Engineer: The starting design is a nanobody against a Methyltransf_11 protein from Planctomycetia, possibly just one domain of it.

Target: MVAQLLLNLGGEGEIPGVINQQGQWVLAPGWRCSRDGRTFQDLVNDGHVFIICMNTQLPFPDASVDVVYTNGVPIDRNSLLGPGVQSSEIKRILKSGGLWIADYGAVTWTKP

Starting nanobody: EVQLVESGGGLVQAGGSLRLSCVASGINVKKLNAAWYRQPPGNERDWVATIILQFTFYADSVKGRFTVSRDNAKNTLYLQMNSLEPEDTATYYCWDLTRNIWGQGTLVTVSS

Here is the predicted structure of the unmutated complex.
């Protein structure tokens, strides 16, 4: 059985079994998880998988990811922390038939 | 305290093979999510390959010729490079995607 690649953009460990993507700001000493105040090191030590990359340049080739989650993150606009996630990058990295699941499951888009 | 040290670069004839090593310290390579990048002379760094959990990804230019793997016993990440071409000439870097830590690089020169 081939394992699915599940990516949570701007994730903080709230979804089991995903790779969490974050920007470099989580490495700053003062950064805290919005959910419960844990540090980035605490989240990593708790076993959550993270990658640090720019929202505008996700380190995945075209059509390589099975599912992308976006929950409460800016899309196609800036945030206080920098550029938000670009829908063009989400659409690029998803496999054909892959799912973009937004807003805690309220919206789902299937890539053609 | 995580450190990555690349080695194994050198001069090789076109069509030849070379294996680069990225020795990790301060982290178990089993848990290392990493990428290989290369910087051709006078050019910017180009993405080569990524290993995140059990997933591997390759740039189109190296797909089928290069392979990333882990050696848990030696705490080392490898880049096996086969069927080398002069366009593969570059300094090769390994990069810890979780901690944004780079090695110092190892030079590969492919002669025709």

How does it sit?

Analyst: Its CDR2 residues I52, L53, F55 and F57 cover a mostly hydrophobic target surface that includes L5, I19, V49, I51 and F60. In CDR3, L97 and T98 hydrogen-bond to the backbone of target I52 and F50, while framework W47 rests against target P61. Numbering is sequential along each chain, not by an antibody scheme. All structures and binding effects here are computed, not measured.

Engineer: Might the F55→Y variant be expected to bind more poorly?

Analyst: Yes, poorer binding is expected. Binder F55 lies against target A3, Q4 and L5. With tyrosine there is no reliable placement, so any blame on the added hydroxyl is tentative.

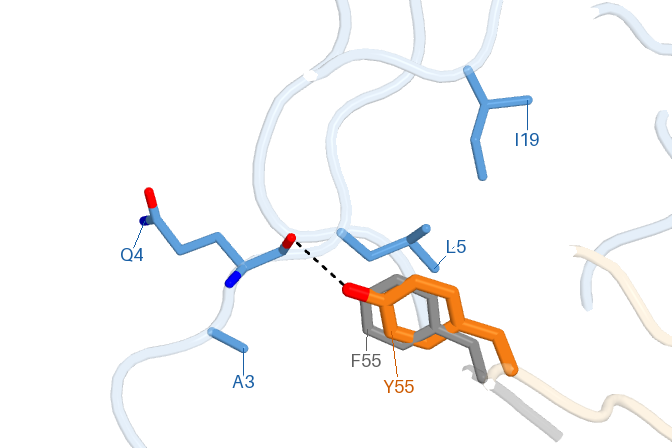
F55→Y near target A3, Q4, L5 and I19, with the old side chain gray, the new one orange and target residues blue. Each close-up shows one of several predicted models, with close polar atoms joined by dashes; only those that persist from model to model count as bonds in the text.

Engineer: Does T50→V strengthen binding?

Analyst: Yes, greatly, in the prediction. Binder T50 only grazes target P59, whereas valine settles against it. Binder W47 also gains target P59 and F60, and binder N100 gains target I52. Swapping a hydroxyl for a methyl probably suits the nonpolar proline ring. This becomes the working design.

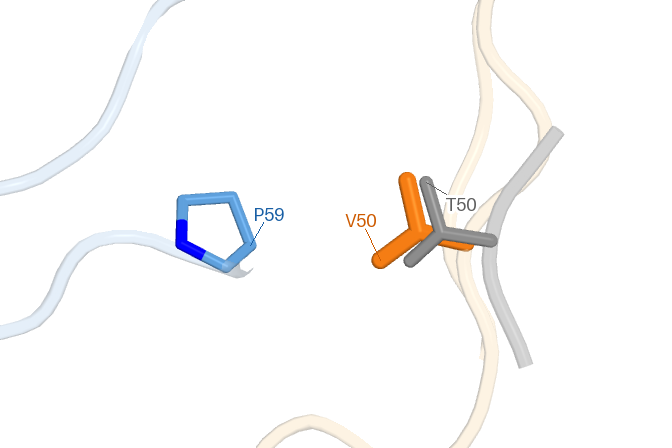
T50→V beside target P59.

Engineer: Is the nanobody a worse binder after F55→D than the working design is?

Analyst: Yes, it is predicted to bind far worse. Aspartate keeps no stable hold on target A3, Q4 or L5, and binder L53 loses target I19. A short, charged side chain seems unable to replace the ring's broad surface.

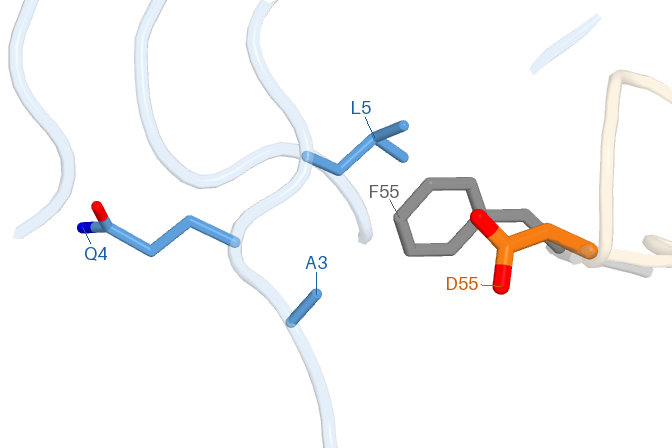
F55→D near target A3, Q4 and L5.

Engineer: Classify T56→I + Y58→V as affinity-enhancing, affinity-reducing or neutral.

Analyst: Affinity-enhancing, as modelled, so both carry forward. Binder position 56 has no lasting target contact either way, and 58 still only brushes target P61. Elsewhere, binder F55 gains target I19, while binder D60 nears the similarly charged target D62. The effect may be indirect, and neither substitution can be credited alone.

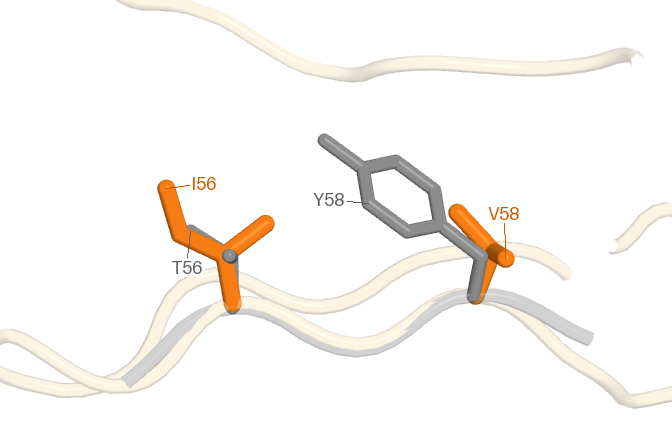
T56→I + Y58→V, with no target residue near enough to draw.

Engineer: Would you expect poorer binding from F55→M?

Analyst: Yes, much poorer binding is expected. Phenylalanine spans target Q4, L5 and I19, but methionine keeps only L5. Binder L53 also loses target I19, and binder F57 loses target S64. Hydrophobicity alone apparently isn't enough.

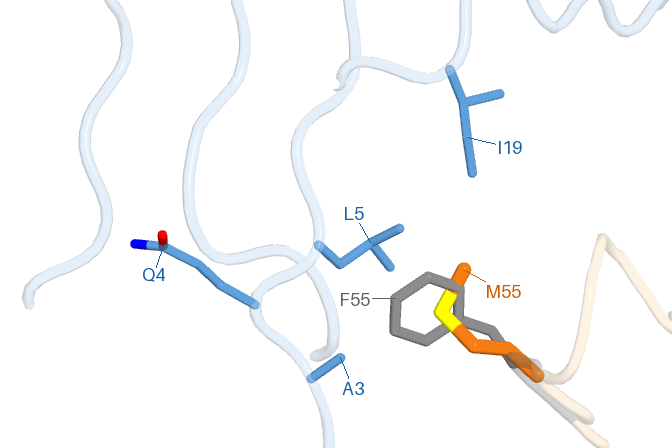
F55→M near target A3, Q4, L5 and I19.

Engineer: Does L97→I strengthen binding?

Analyst: No, predicted binding gets much weaker. Isoleucine keeps the contact with target I51 and the backbone hydrogen bond to target I52, and binder T98 gains packing against target F50. But binder V50 loses target P59, and binder N100 loses target I52. The altered branching may unsettle these neighbours.

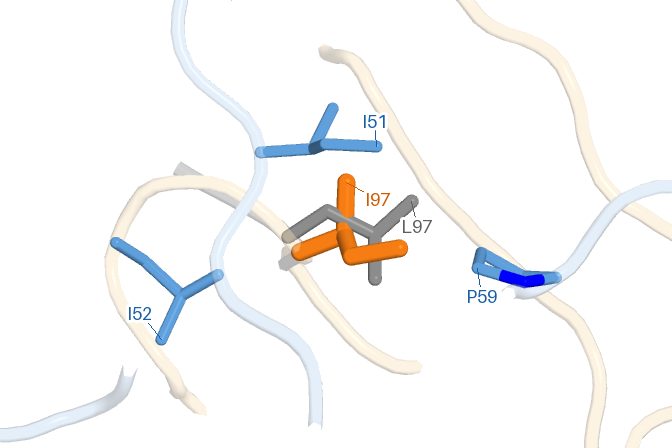
L97→I near target I51, I52 and P59.

Engineer: Is it a worse binder after L53→E + L97→F?

Analyst: Yes, it is computed to bind worse. Glutamate keeps target V49 but loses I19. Phenylalanine retains leucine's contacts and adds target P59, and binder T98 reaches target F40. Yet binder V50 and N100 lose their partners, as with L97→I. Either the charge beside a hydrophobic patch or the bulkier ring could be responsible.

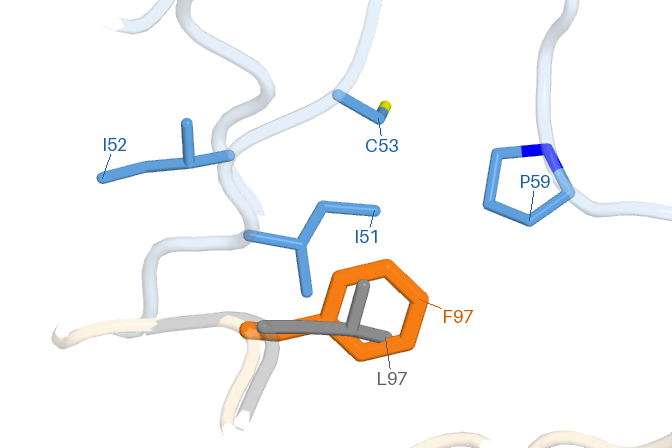
L97→F near target I51, I52, C53 and P59.

Engineer: How would you classify V50→T?

Analyst: Strongly affinity-reducing, by prediction. This reversal trades valine's packing against target P59 for a hydrogen bond to its backbone. Binder W47 loses target P59 and F60, and binder D46 loses a hydrogen bond to target Q57. The new bond apparently cannot repay those losses.

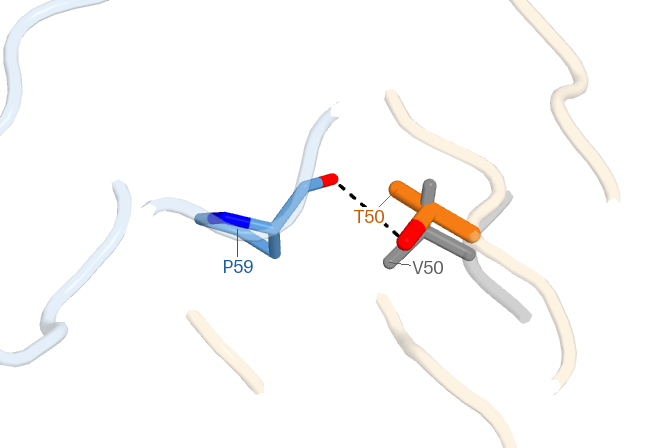
V50→T beside target P59.

Engineer: Might V50→D + V58→G bind more poorly?

Analyst: Yes, far poorer binding is expected. Aspartate still meets target P59, and position 58 still skims target P61. However, binder D46 loses its bond to target Q57, and binder F55 loses target Q4 and I19. A charge against proline and a more flexible backbone are both plausible causes.

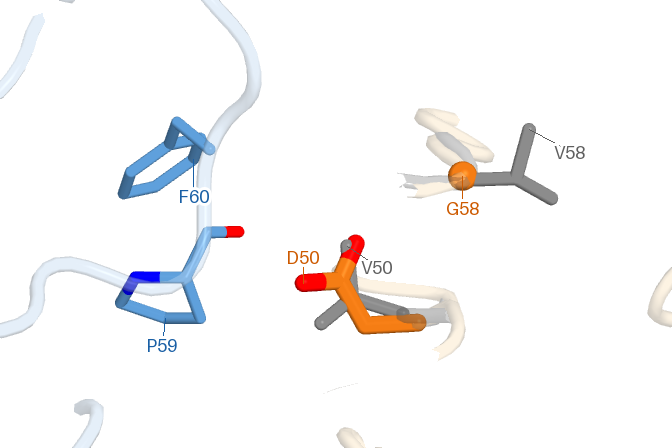
V50→D + V58→G near target P59 and F60.

Engineer: Does R99→F strengthen binding?

Analyst: No, predicted binding stays about the same. Binder R99 hardly reaches target L27, while phenylalanine lies against target F40, Q41 and V44. The contacts don't explain why this brings no gain. The working design keeps arginine.

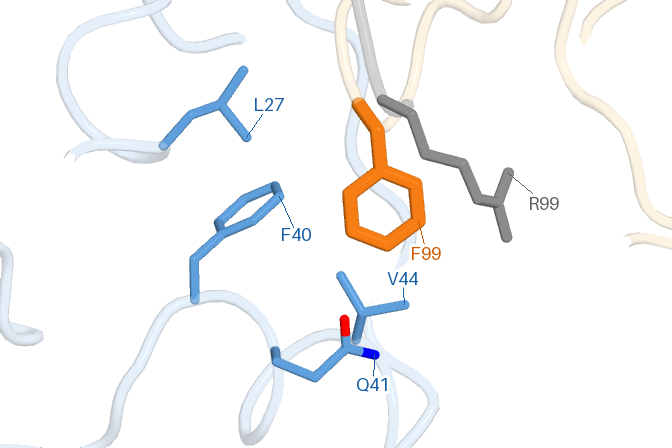
R99→F near target L27, F40, Q41 and V44.

Engineer: Is it a worse binder after F55→L + R99→F?

Analyst: Yes, it binds worse in the model. F99 makes the same new contacts, but leucine gives up target Q4 and I19 and scarcely reaches L5. Binder L53 loses target I19, and binder F57 loses target S64. Since R99→F alone is neutral, losing the ring at 55 is the likely cause.

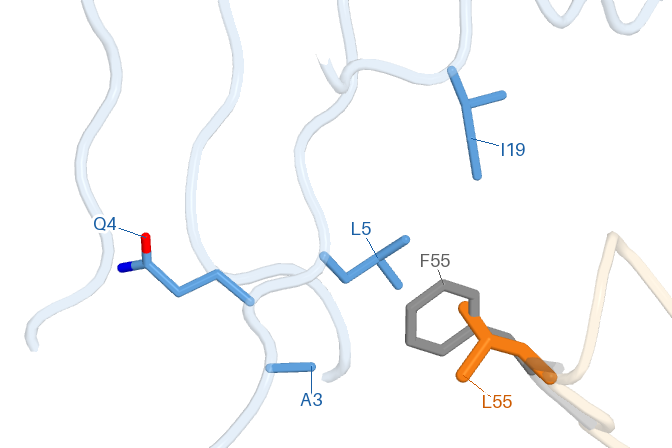
F55→L near target A3, Q4, L5 and I19.

Engineer: Is N33→W enhancing, reducing or neutral?

Analyst: Strongly affinity-reducing, as computed. Binder N33, in CDR1, lightly touches target V49 and F50. Tryptophan presses against target I19, V49 and I51, but binder I52, L53 and F55 lose target I19, V49 and Q4 respectively. The large ring probably crowds a surface that CDR2 already covers.

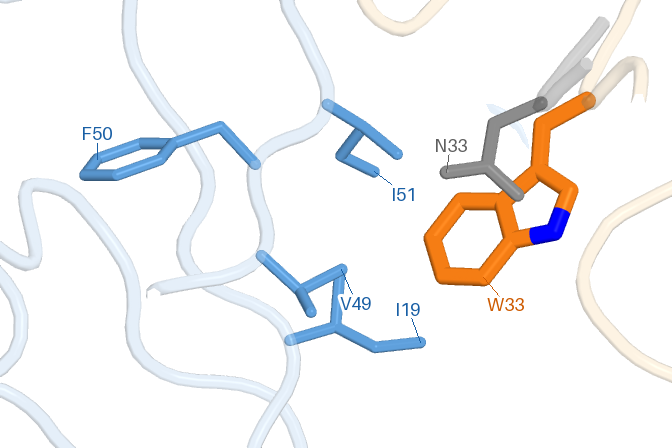
N33→W near target I19, V49, F50 and I51.

Engineer: Should we expect poorer binding from T98→Y?

Analyst: Yes, it should bind far more poorly. Tyrosine reaches target F40 and V44 but gives up threonine's hydrogen bond to the backbone of target F50. That short polar link to the strand seems worth more than the added packing.

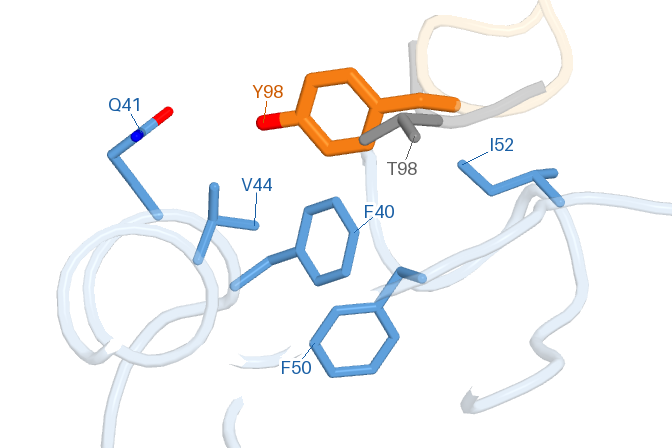
T98→Y near target F40, Q41, V44, F50 and I52.

Engineer: Does L53→F strengthen binding?

Analyst: No, predicted binding weakens sharply. Leucine bridges target I19 and V49, whereas phenylalanine holds only V49. Binder I52 and F55 lose I19 too. Glutamate also missed I19, which suggests this spot needs leucine's shape as well as its nonpolar character.

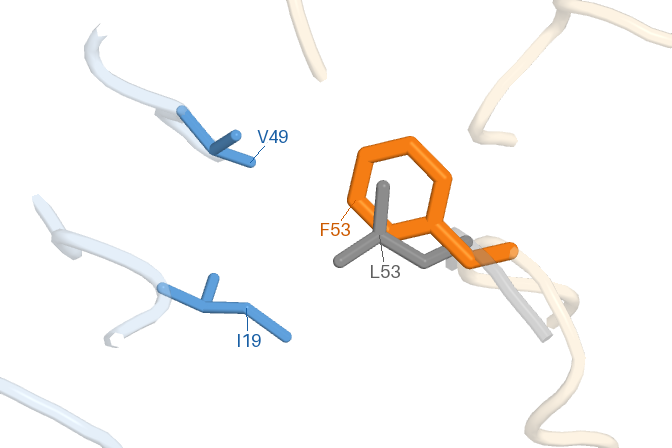
L53→F near target I19 and V49.

Engineer: Is it a worse binder after F55→Y + F57→Y?

Analyst: Yes, far worse binding is predicted. Binder Y55 keeps target L5 and hydrogen-bonds to the backbone of A3 and Q4, but no longer packs against Q4 or I19. Y57 keeps phenylalanine's contacts. This pair alone cannot show which hydroxyl costs more.

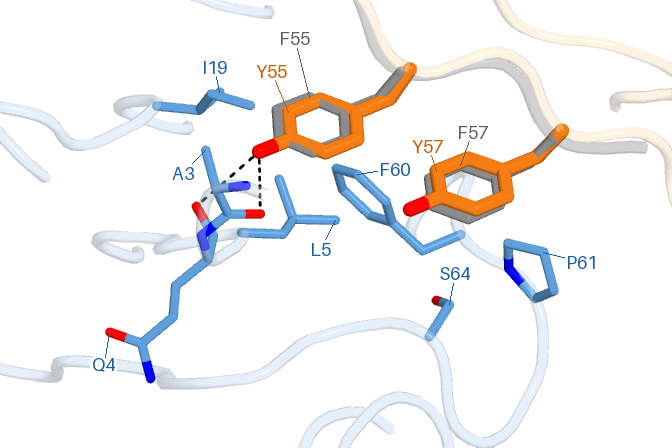
F55→Y + F57→Y near target A3, Q4, L5, I19, F60, P61 and S64.

Engineer: Classify F57→Y on its own.

Analyst: Strongly affinity-reducing, in the prediction. Both rings contact target L5, F60, P61 and S64, so the contacts don't explain it. Perhaps the hydroxyl is partly buried without a partner.

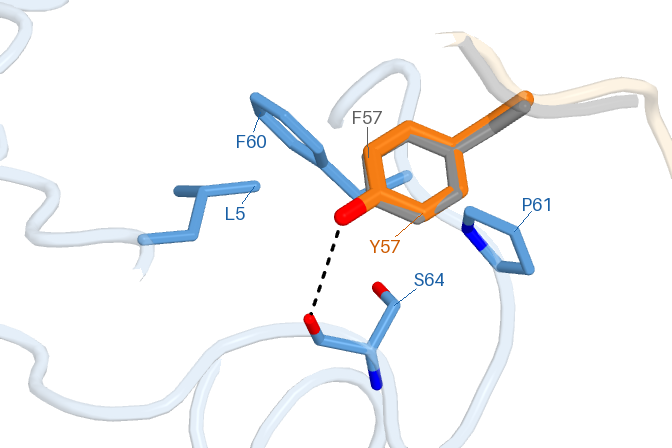
F57→Y near target L5, F60, P61 and S64.

Engineer: Might V50→T + F55→Y bind more poorly?

Analyst: Yes, much poorer binding is expected. In the working design, V50 meets target P59 and F55 meets target Q4, L5 and I19. This variant's placement is too uncertain to describe new contacts, though each substitution is also unfavorable separately.

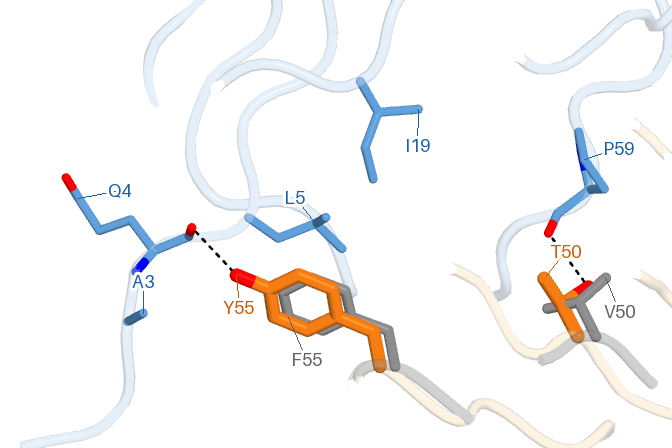
V50→T + F55→Y near target A3, Q4, L5, I19 and P59.

Engineer: Does W95→V strengthen binding?

Analyst: Yes, it is predicted to, and it joins the working design. Neither side chain at this CDR3 position holds a persistent target contact, so the contacts offer no explanation. Less bulk might help the loop settle.

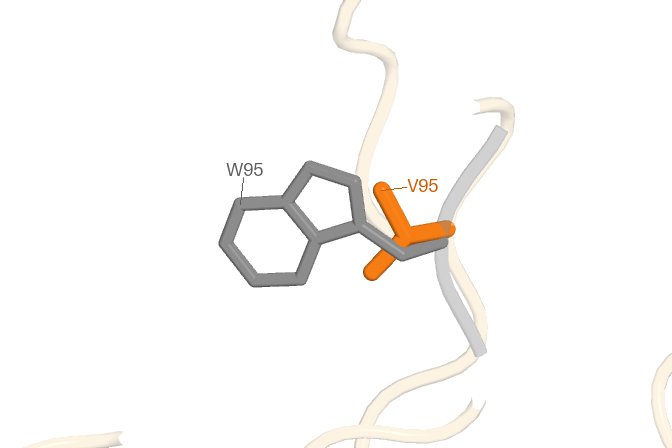
W95→V, with no target residue near enough to draw.

Engineer: Which design comes out best overall?

Analyst: The one carrying T50→V + T56→I + Y58→V + W95→V. It is predicted to bind far better than the start, with a confidently modelled interface.

Final nanobody: EVQLVESGGGLVQAGGSLRLSCVASGINVKKLNAAWYRQPPGNERDWVAVIILQFIFVADSVKGRFTVSRDNAKNTLYLQMNSLEPEDTATYYCVDLTRNIWGQGTLVTVSS

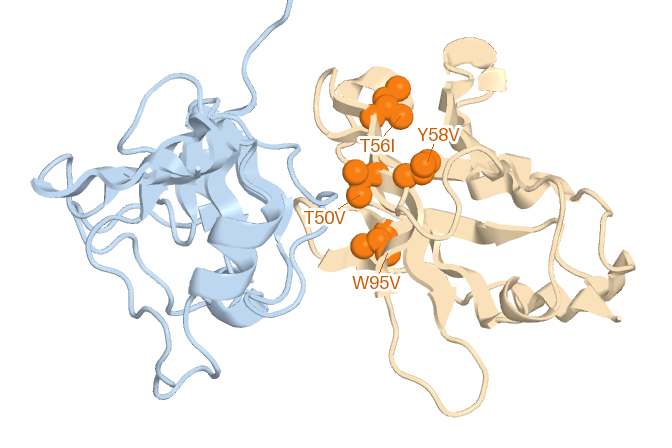
The whole final complex, with the target pale blue, the binder pale orange and side chains that differ from the start as orange spheres.

Engineer: What does this target want from a binder?

Analyst: The predictions favor closely fitted nonpolar side chains. Binder F55 and F57 cover the surface around target L5, I19 and F60, and phenylalanine beats every replacement tried at either position. Binder I52 and L53 share target I19, while V50 and W47 sit against target P59. In CDR3, the predictions favor leucine at 97, against target I51 and backbone-bonded to target I52, and threonine at 98, bonded to the backbone of target F50. Away from direct packing, they favor valine at 95 and the I56 and V58 pair.

They disfavor hydroxyls at binder 50, 55 and 57, a negative charge at 55, and bulky rings at 33, 53 and 98. Above all, they argue against adding a contact that costs neighbouring residues their own.